# Fitting a minibinder to a Pyrobaculum homing endonuclease domain

The surface this binder covers is mostly helical: a patch of phenylalanine, isoleucine and leucine side chains with charged residues around it. It belongs to a DOD-type homing endonuclease domain-containing protein from Pyrobaculum. The 73-residue minibinder meets it mainly through the first of its three helices.

Target sequence: MRDARERLNRLIGFLVGDGFYYMKRSRKNYLVGFVQSSKRREILEVYKSLLSIIFNRKSIEERAPNNVVKVYIYSKDAYYFFKEIKDDSAKYFRQLPPEEKIKFLGGFTDAEGTVKRDRIILYNANRDLLIEIQEFLKTLGVRSTLHYHHGAYELHIWEKRSREIIMALCKNYSSKISSLFS

Starting binder: MKKFDRWELRIEATQLYFVFQMFGIEKGVKNADKKARKLFKKIWKIIKKNPDGSKPLEKAAEEFYKEIKKEIK

Every structure and every effect here comes from computed predictions, and none from measurement. Each round mutates the current lead, meaning the best binder design so far.

## The supporting helices

Round 1 makes K59E in helix 3, where Lys59 has no lasting contact with the target. Predicted binding after K59E is on par with that of the starting design. Glu59 also stays clear of the target, which probably explains why reversing the charge matters so little. The mutation is not kept.

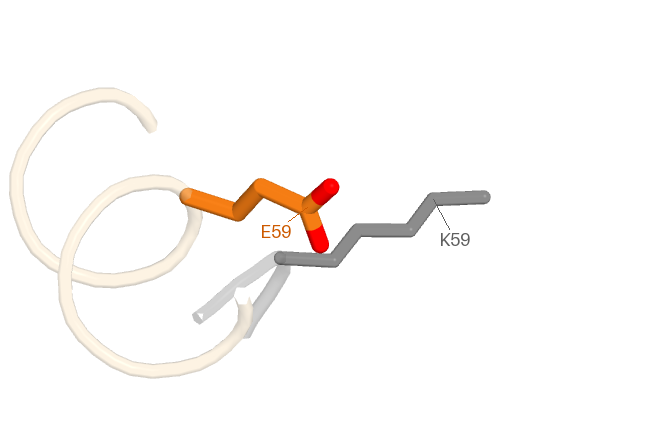
K59E, with the old side chain gray and the new one orange; target residues, blue in close-ups, are too distant to appear. These views use one predicted model apiece and draw its polar contacts as dashes; the description keeps to bonds found in a majority of the models.

Round 2 tries D33E in helix 2, where Asp33 grazes the target's Asn56. The computed outcome is no real change in binding. The longer Glu33 hydrogen-bonds to that asparagine and forms a salt bridge with the target's Arg57, but such polar contacts may only repay the cost of shedding water. Asp33 stays.

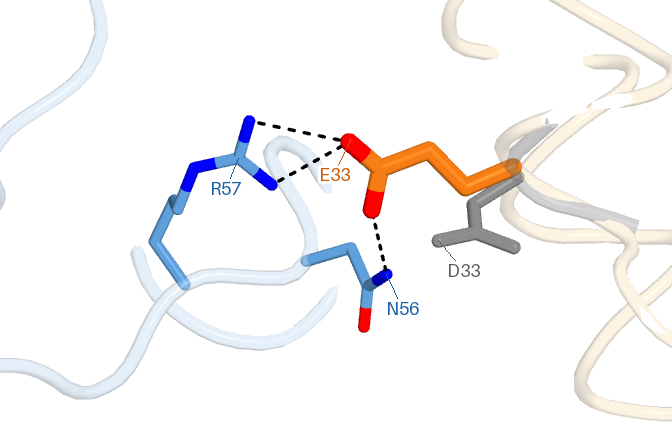
D33E beside the target's Asn56 and Arg57.

## The hydrophobic face of helix 1

Round 3 makes Q15S, replacing a glutamine that lies against the target's Leu8 and Phe81. In modelled binding, the variant outperforms the current lead and takes its place. Ser15 touches only Phe81. A long polar side chain may have been an awkward fit beside these greasy residues.

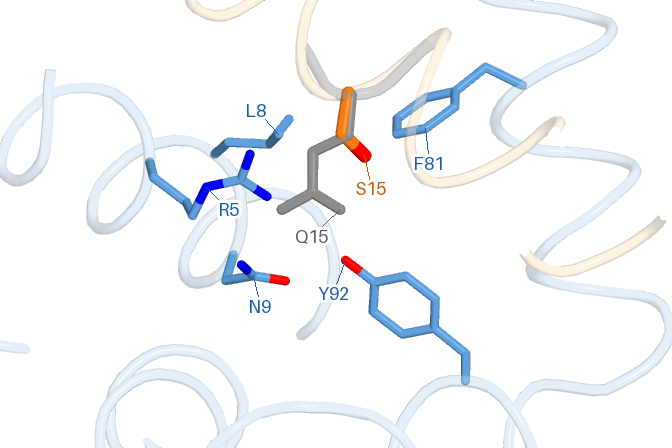
Q15S with nearby target residues, including Leu8, Phe81 and Tyr92.

Round 4 pairs I11S with F23S. The binder's Ile11 nestles among the target's Phe81, Glu84, Ile85 and Tyr92, while Phe23 rests on the target's Met1. The variant is expected to bind far less avidly than the current lead and is dropped. No reliable bound arrangement emerges. Serine probably buries too little nonpolar surface, though either mutation could be responsible.

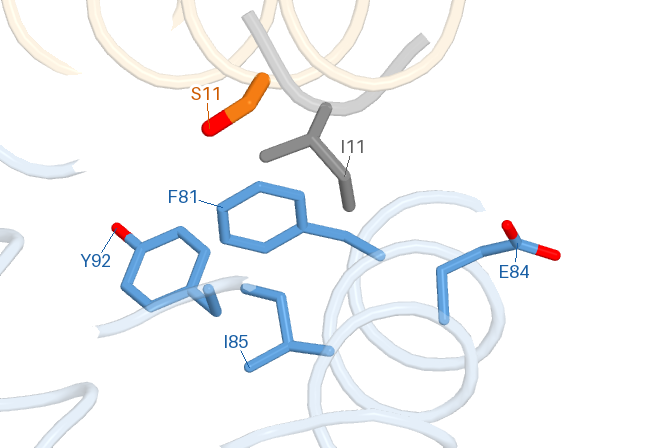
I11S, overlaid on the earlier design's pose, among the target's Phe81, Glu84, Ile85 and Tyr92.

Round 5 combines V19I and M22L. Val19 touches the target's Met1, Ala4 and Arg5, and Met22 touches its Ala4, Ile53 and Ile54. Swap in both and the design ends up a stronger predicted binder, becoming the current lead. Ile19 trades Met1 for Leu8, while Leu22 keeps Ala4 and Ile53. Isoleucine's extra carbon may fill space better, or leucine may cost less to hold still than flexible methionine.

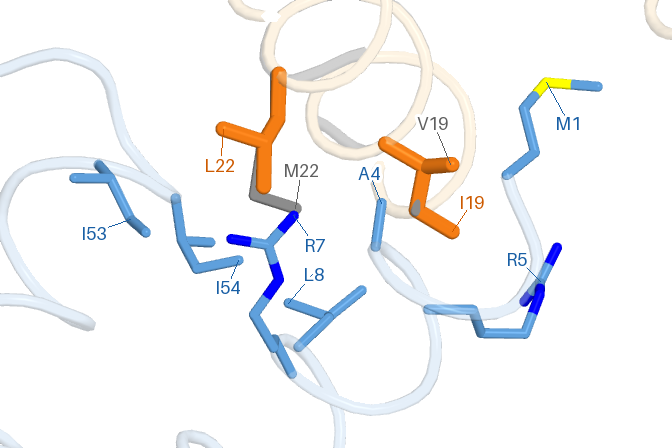
V19I and M22L with target residues including Ala4, Arg5, Leu8 and Ile53.

## The scaffold and the polar rim

Round 6 brings W44R in helix 2 and G53N in a loop. Neither original residue has a persistent partner on the target. Predicted affinity goes up, and both mutations carry forward. The new residues make no lasting contact either. Elsewhere, the binder's Phe18 and Ile19 pick up the target's Ala78 and Met1, respectively, and Tyr17 loses its hydrogen bond to the target's Asp77. The effect may be indirect, but the contacts do not explain it.

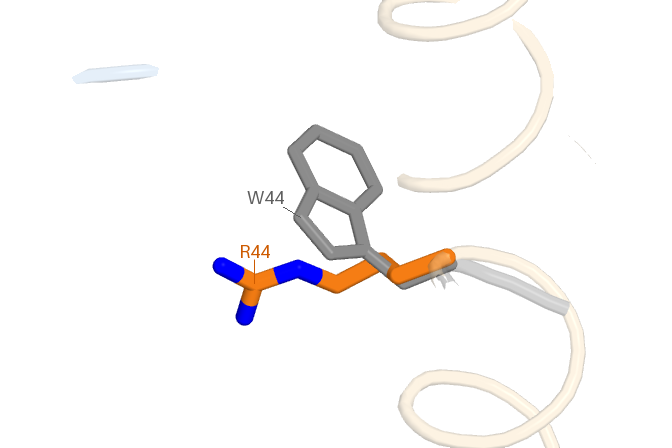
W44R, with no target residue near enough to draw.

Round 7 tests Q21R and F40L. Gln21 leans on the target's Asn56, and Phe40 in helix 2 brushes its Asp77. Predicted binding after these mutations is level with that of the current lead, which stays. Arg21 adds hydrogen bonds to the target's backbone at Ile54 and Phe55, while Leu40 is out of contact. Repulsion from the target's nearby Arg57 may offset the new bonds.

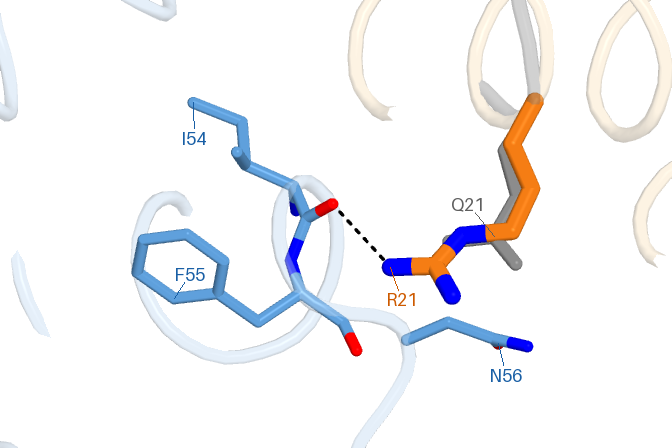
Q21R beside the target's Ile54, Phe55 and Asn56.

Round 8 makes E12R and L16Q in helix 1. Glu12 forms a salt bridge with the target's Arg5, which Leu16 only just reaches. The outcome is a predicted loss of binding, so neither is kept. Arg12 hydrogen-bonds to the target's Gln95 instead, and Gln16 has no regular partner. Losing the charge pair is a plausible cause, although removing the leucine could also matter.

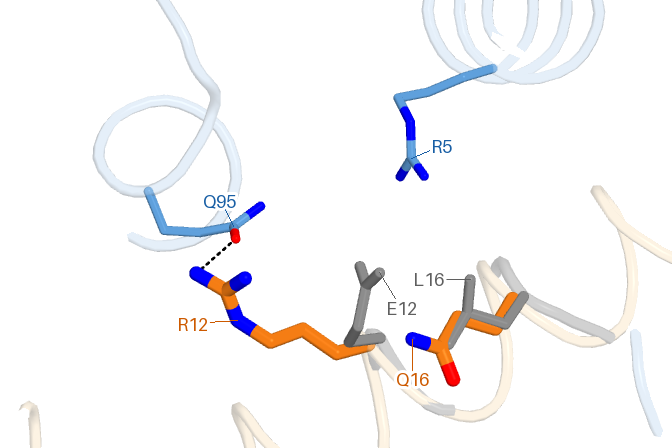
E12R and L16Q with the target's Arg5 and Gln95.

Round 9 combines F4L and Y17R. Phe4, in the binder's opening loop, has no settled target contact, while Tyr17 lies against the target's Asp77. The variant underperforms the current lead in computed binding and is set aside. Leu4 remains unengaged, and Arg17 gains a salt bridge to Asp77, but the binder's Phe18 loses the target's Ala78. The charge pair may not make up for the ring's packing.

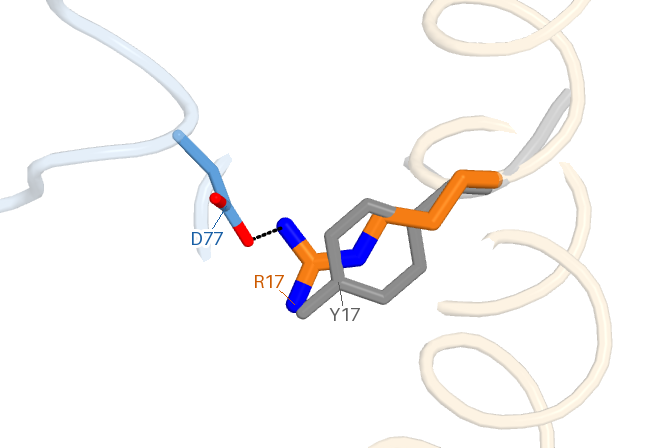
Y17R next to the target's Asp77.

## In and around the central patch

Round 10 pairs F4Q, at that same loop position, with F23P, at a helix 1 residue that covers the target's Met1. This variant is predicted to bind much less avidly than the current lead and is discarded. It cannot be placed on the target with confidence. Proline is the likelier culprit, since it removes the ring and tends to disrupt helices, but it is not tested alone.

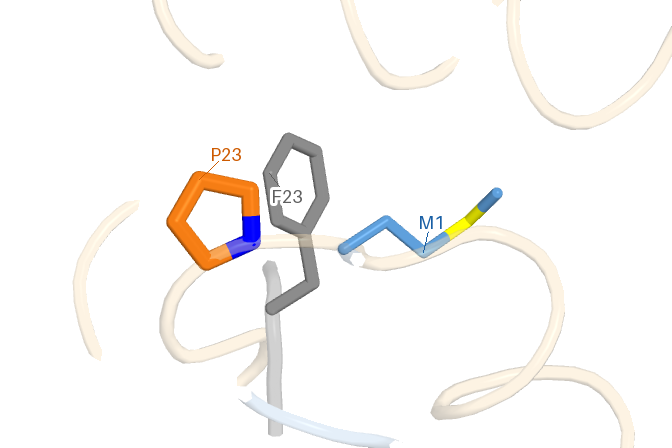
F23P, superimposed on the earlier design's pose, near the target's Met1.

Round 11 tries F18Y and R37H. Phe18 sits among the target's Phe55, Asp77, Ala78 and Phe81, and Arg37 reaches from helix 2 to form a salt bridge with that aspartate. Swap in the pair and the design is expected to bind just like the current lead, which is retained. Tyr18 keeps most of the packing, adds the target's Ile54 and hydrogen-bonds to the backbone of Ala78, while His37 hardly reaches Asp77. Gains and losses may cancel, or both may be small.

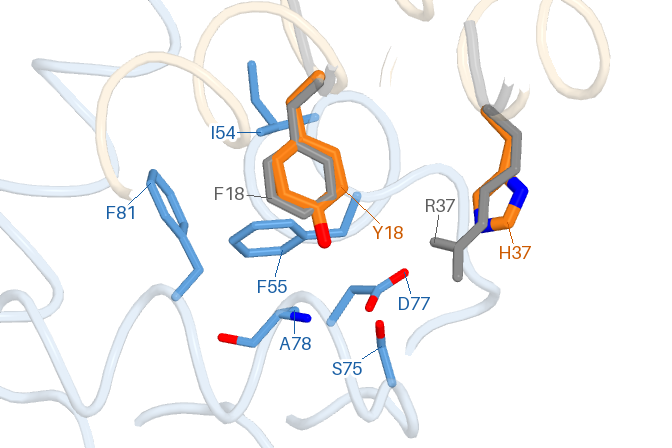
F18Y and R37H with target residues including Phe55, Asp77, Ala78 and Phe81.

Round 12 makes F18G, at the same site, and L22Y, where leucine meets the target's Ala4 and Ile53. Predicted binding after these mutations is far worse than that of the current lead, and they are dropped. There is no dependable pose to inspect. Glycine could leave a cavity and loosen the helix, and tyrosine could be too bulky for position 22.

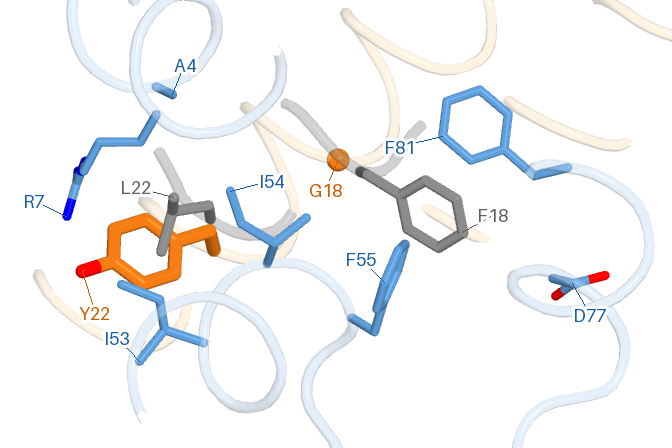
L22Y and F18G, laid onto the earlier design's pose, with target residues including Ala4, Ile53, Phe55 and Phe81.

Round 13 combines Y17N and I25M, whose original residues rest on the target's Asp77 and Asn56, respectively. The computed outcome is a large loss of binding, so the current lead stands. Asn17 only skims Asp77. Met25 still meets Asn56, but the binder's Gln21 no longer does. Together with round 9, this suggests that Tyr17 is valuable, although neither round isolates it.

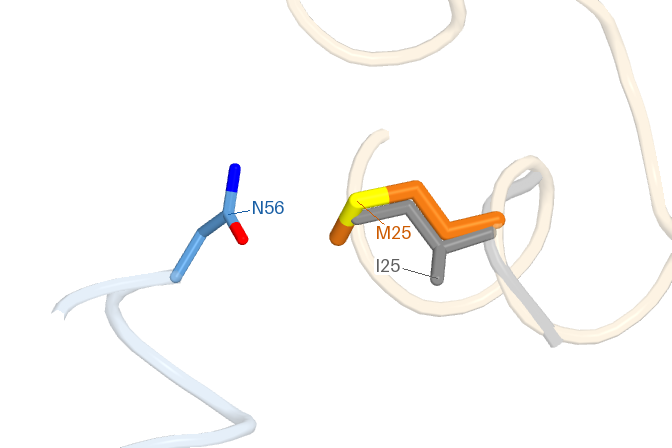
I25M beside the target's Asn56.

## The opening loop and the contacts around the target's Asp77

Round 14 tests K2R and R37K. Lys2 lies against the target's Gln95 and hydrogen-bonds to its backbone, while Arg37 pairs with the target's Asp77. The variant's modelled binding parallels that of the current lead, and it is not adopted. Arg2 lets go of Gln95. Lys37 preserves the salt bridge, suggesting that either positive side chain serves there.

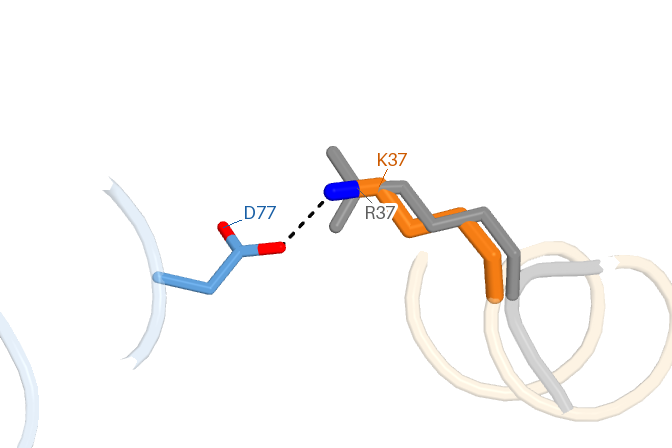
R37K with the target's Asp77.

Round 15 makes K2R alone, again replacing the lysine that holds the target's Gln95. The variant is expected to bind about as well as the current lead, so Lys2 stays. Arg2 again finds no lasting partner, which implies that this loop contact contributes little.

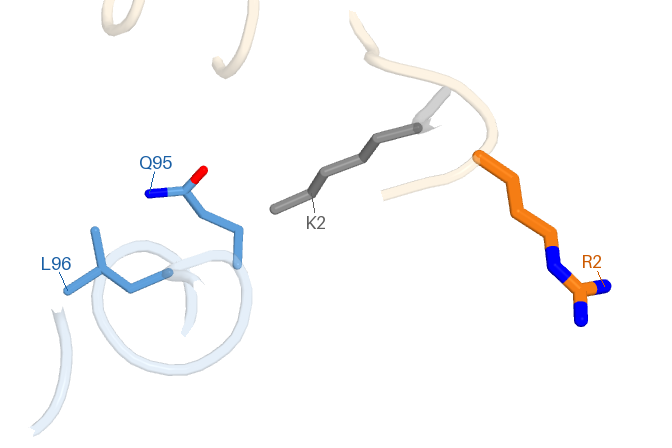
K2R near the target's Gln95 and Leu96.

Round 16 pairs K2E with F18L, changing that same lysine and the ring that touches the target's Phe55, Asp77, Ala78 and Phe81. Put both in and predicted binding ends up much like that of the current lead, which remains. Glu2 is unengaged, while Leu18 contacts the target's Ile54, Phe55 and Phe81. Position 18 appears to need hydrophobic bulk more than an aromatic ring.

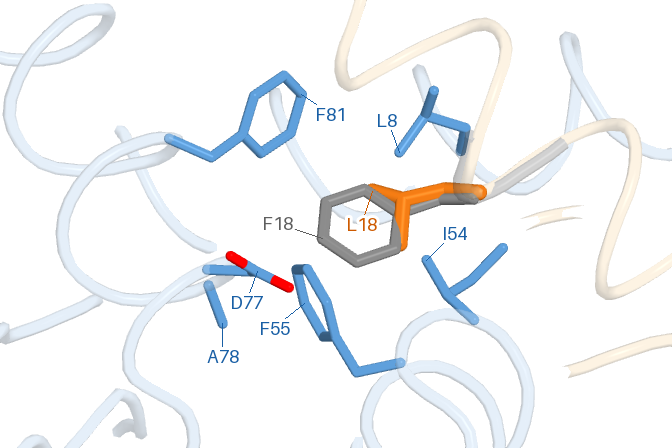
F18L among target residues including Ile54, Phe55 and Phe81.

## The ends of helix 1 and the target's N-terminus

Round 17 makes E8R and E26I. Glu8 lies against the target's Lys91, and Glu26 forms a salt bridge with the target's Arg7 while sitting near its Asp3. Predicted affinity goes sharply down, and the pair is rejected. The bound arrangement is too uncertain to show new contacts. Arg8 may repel Lys91, and Ile26 cannot pair with Arg7, so either could contribute.

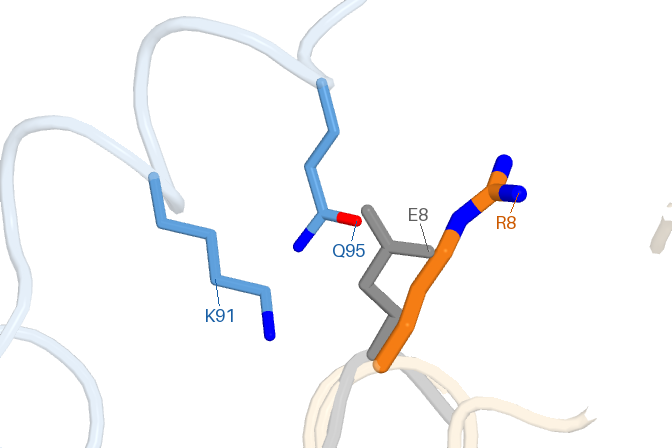
E8R with the target's Lys91 and Gln95.

Round 18 combines F20Y in helix 1 and Y65K in helix 3. Both original rings touch the target's Met1. Computed binding after the two mutations is worse than that of the current lead, so neither is kept. Tyr20 and Lys65 still reach Met1, but the binder's Ile19 loses it, while Tyr17 regains its hydrogen bond to the target's Asp77. More polar surroundings may suit the methionine less well.

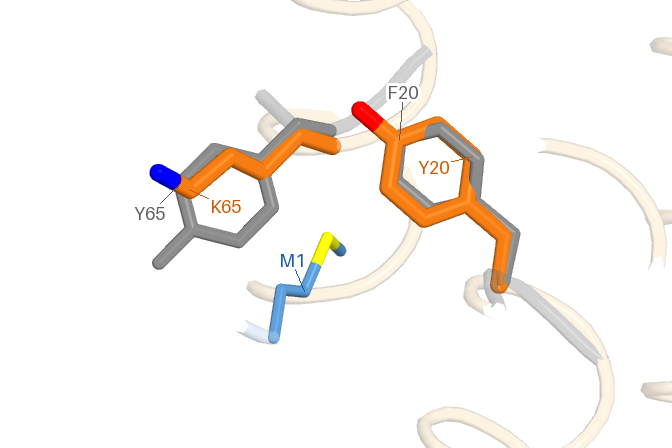
F20Y and Y65K around the target's Met1.

## The whole interface

The best design overall comes from round 6 and carries Q15S, V19I, M22L, W44R and G53N. Its predicted binding is far better than the starting design's, and its interface is modelled with confidence.

Final binder: MKKFDRWELRIEATSLYFIFQLFGIEKGVKNADKKARKLFKKIRKIIKKNPDNSKPLEKAAEEFYKEIKKEIK

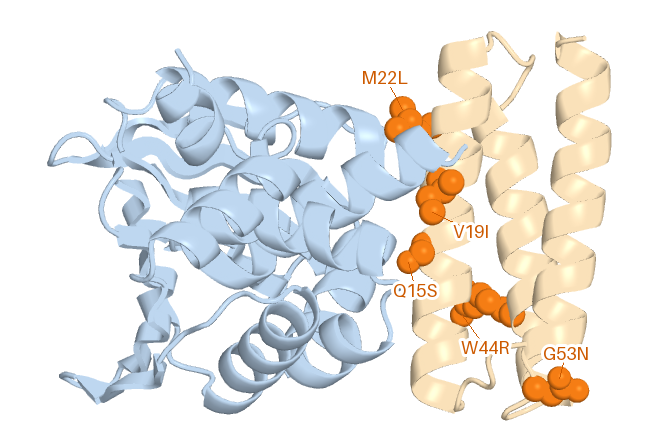
The final complex, with the target pale blue, the binder pale orange and the side chains that differ from the start as orange spheres.

The predictions favor a hydrophobic stripe along the binder's first helix. Ile11 and a bulky residue at 18 (Phe, with Tyr or Leu apparently tolerated) cover the area around the target's Phe81, and small serine is preferred to glutamine at 15. Ile19 and Leu22 together suit the target's Ala4, Leu8 and Ile53, while the binder's Phe20, Phe23 and Tyr65 surround the target's Met1.

At the rim, they favor keeping Tyr17 against the target's Asp77 and glutamates at binder positions 8, 12 and 26, facing the target's Lys91, Arg5 and Arg7. Binder positions 2, 33, 37 and 59 look more forgiving. Much of this evidence comes from paired mutations, but it argues against shrinking the hydrophobic anchors to serine or glycine, putting proline in helix 1, or replacing the acids that face positive target residues. An extra hydrogen bond or salt bridge does not by itself ensure better predicted binding.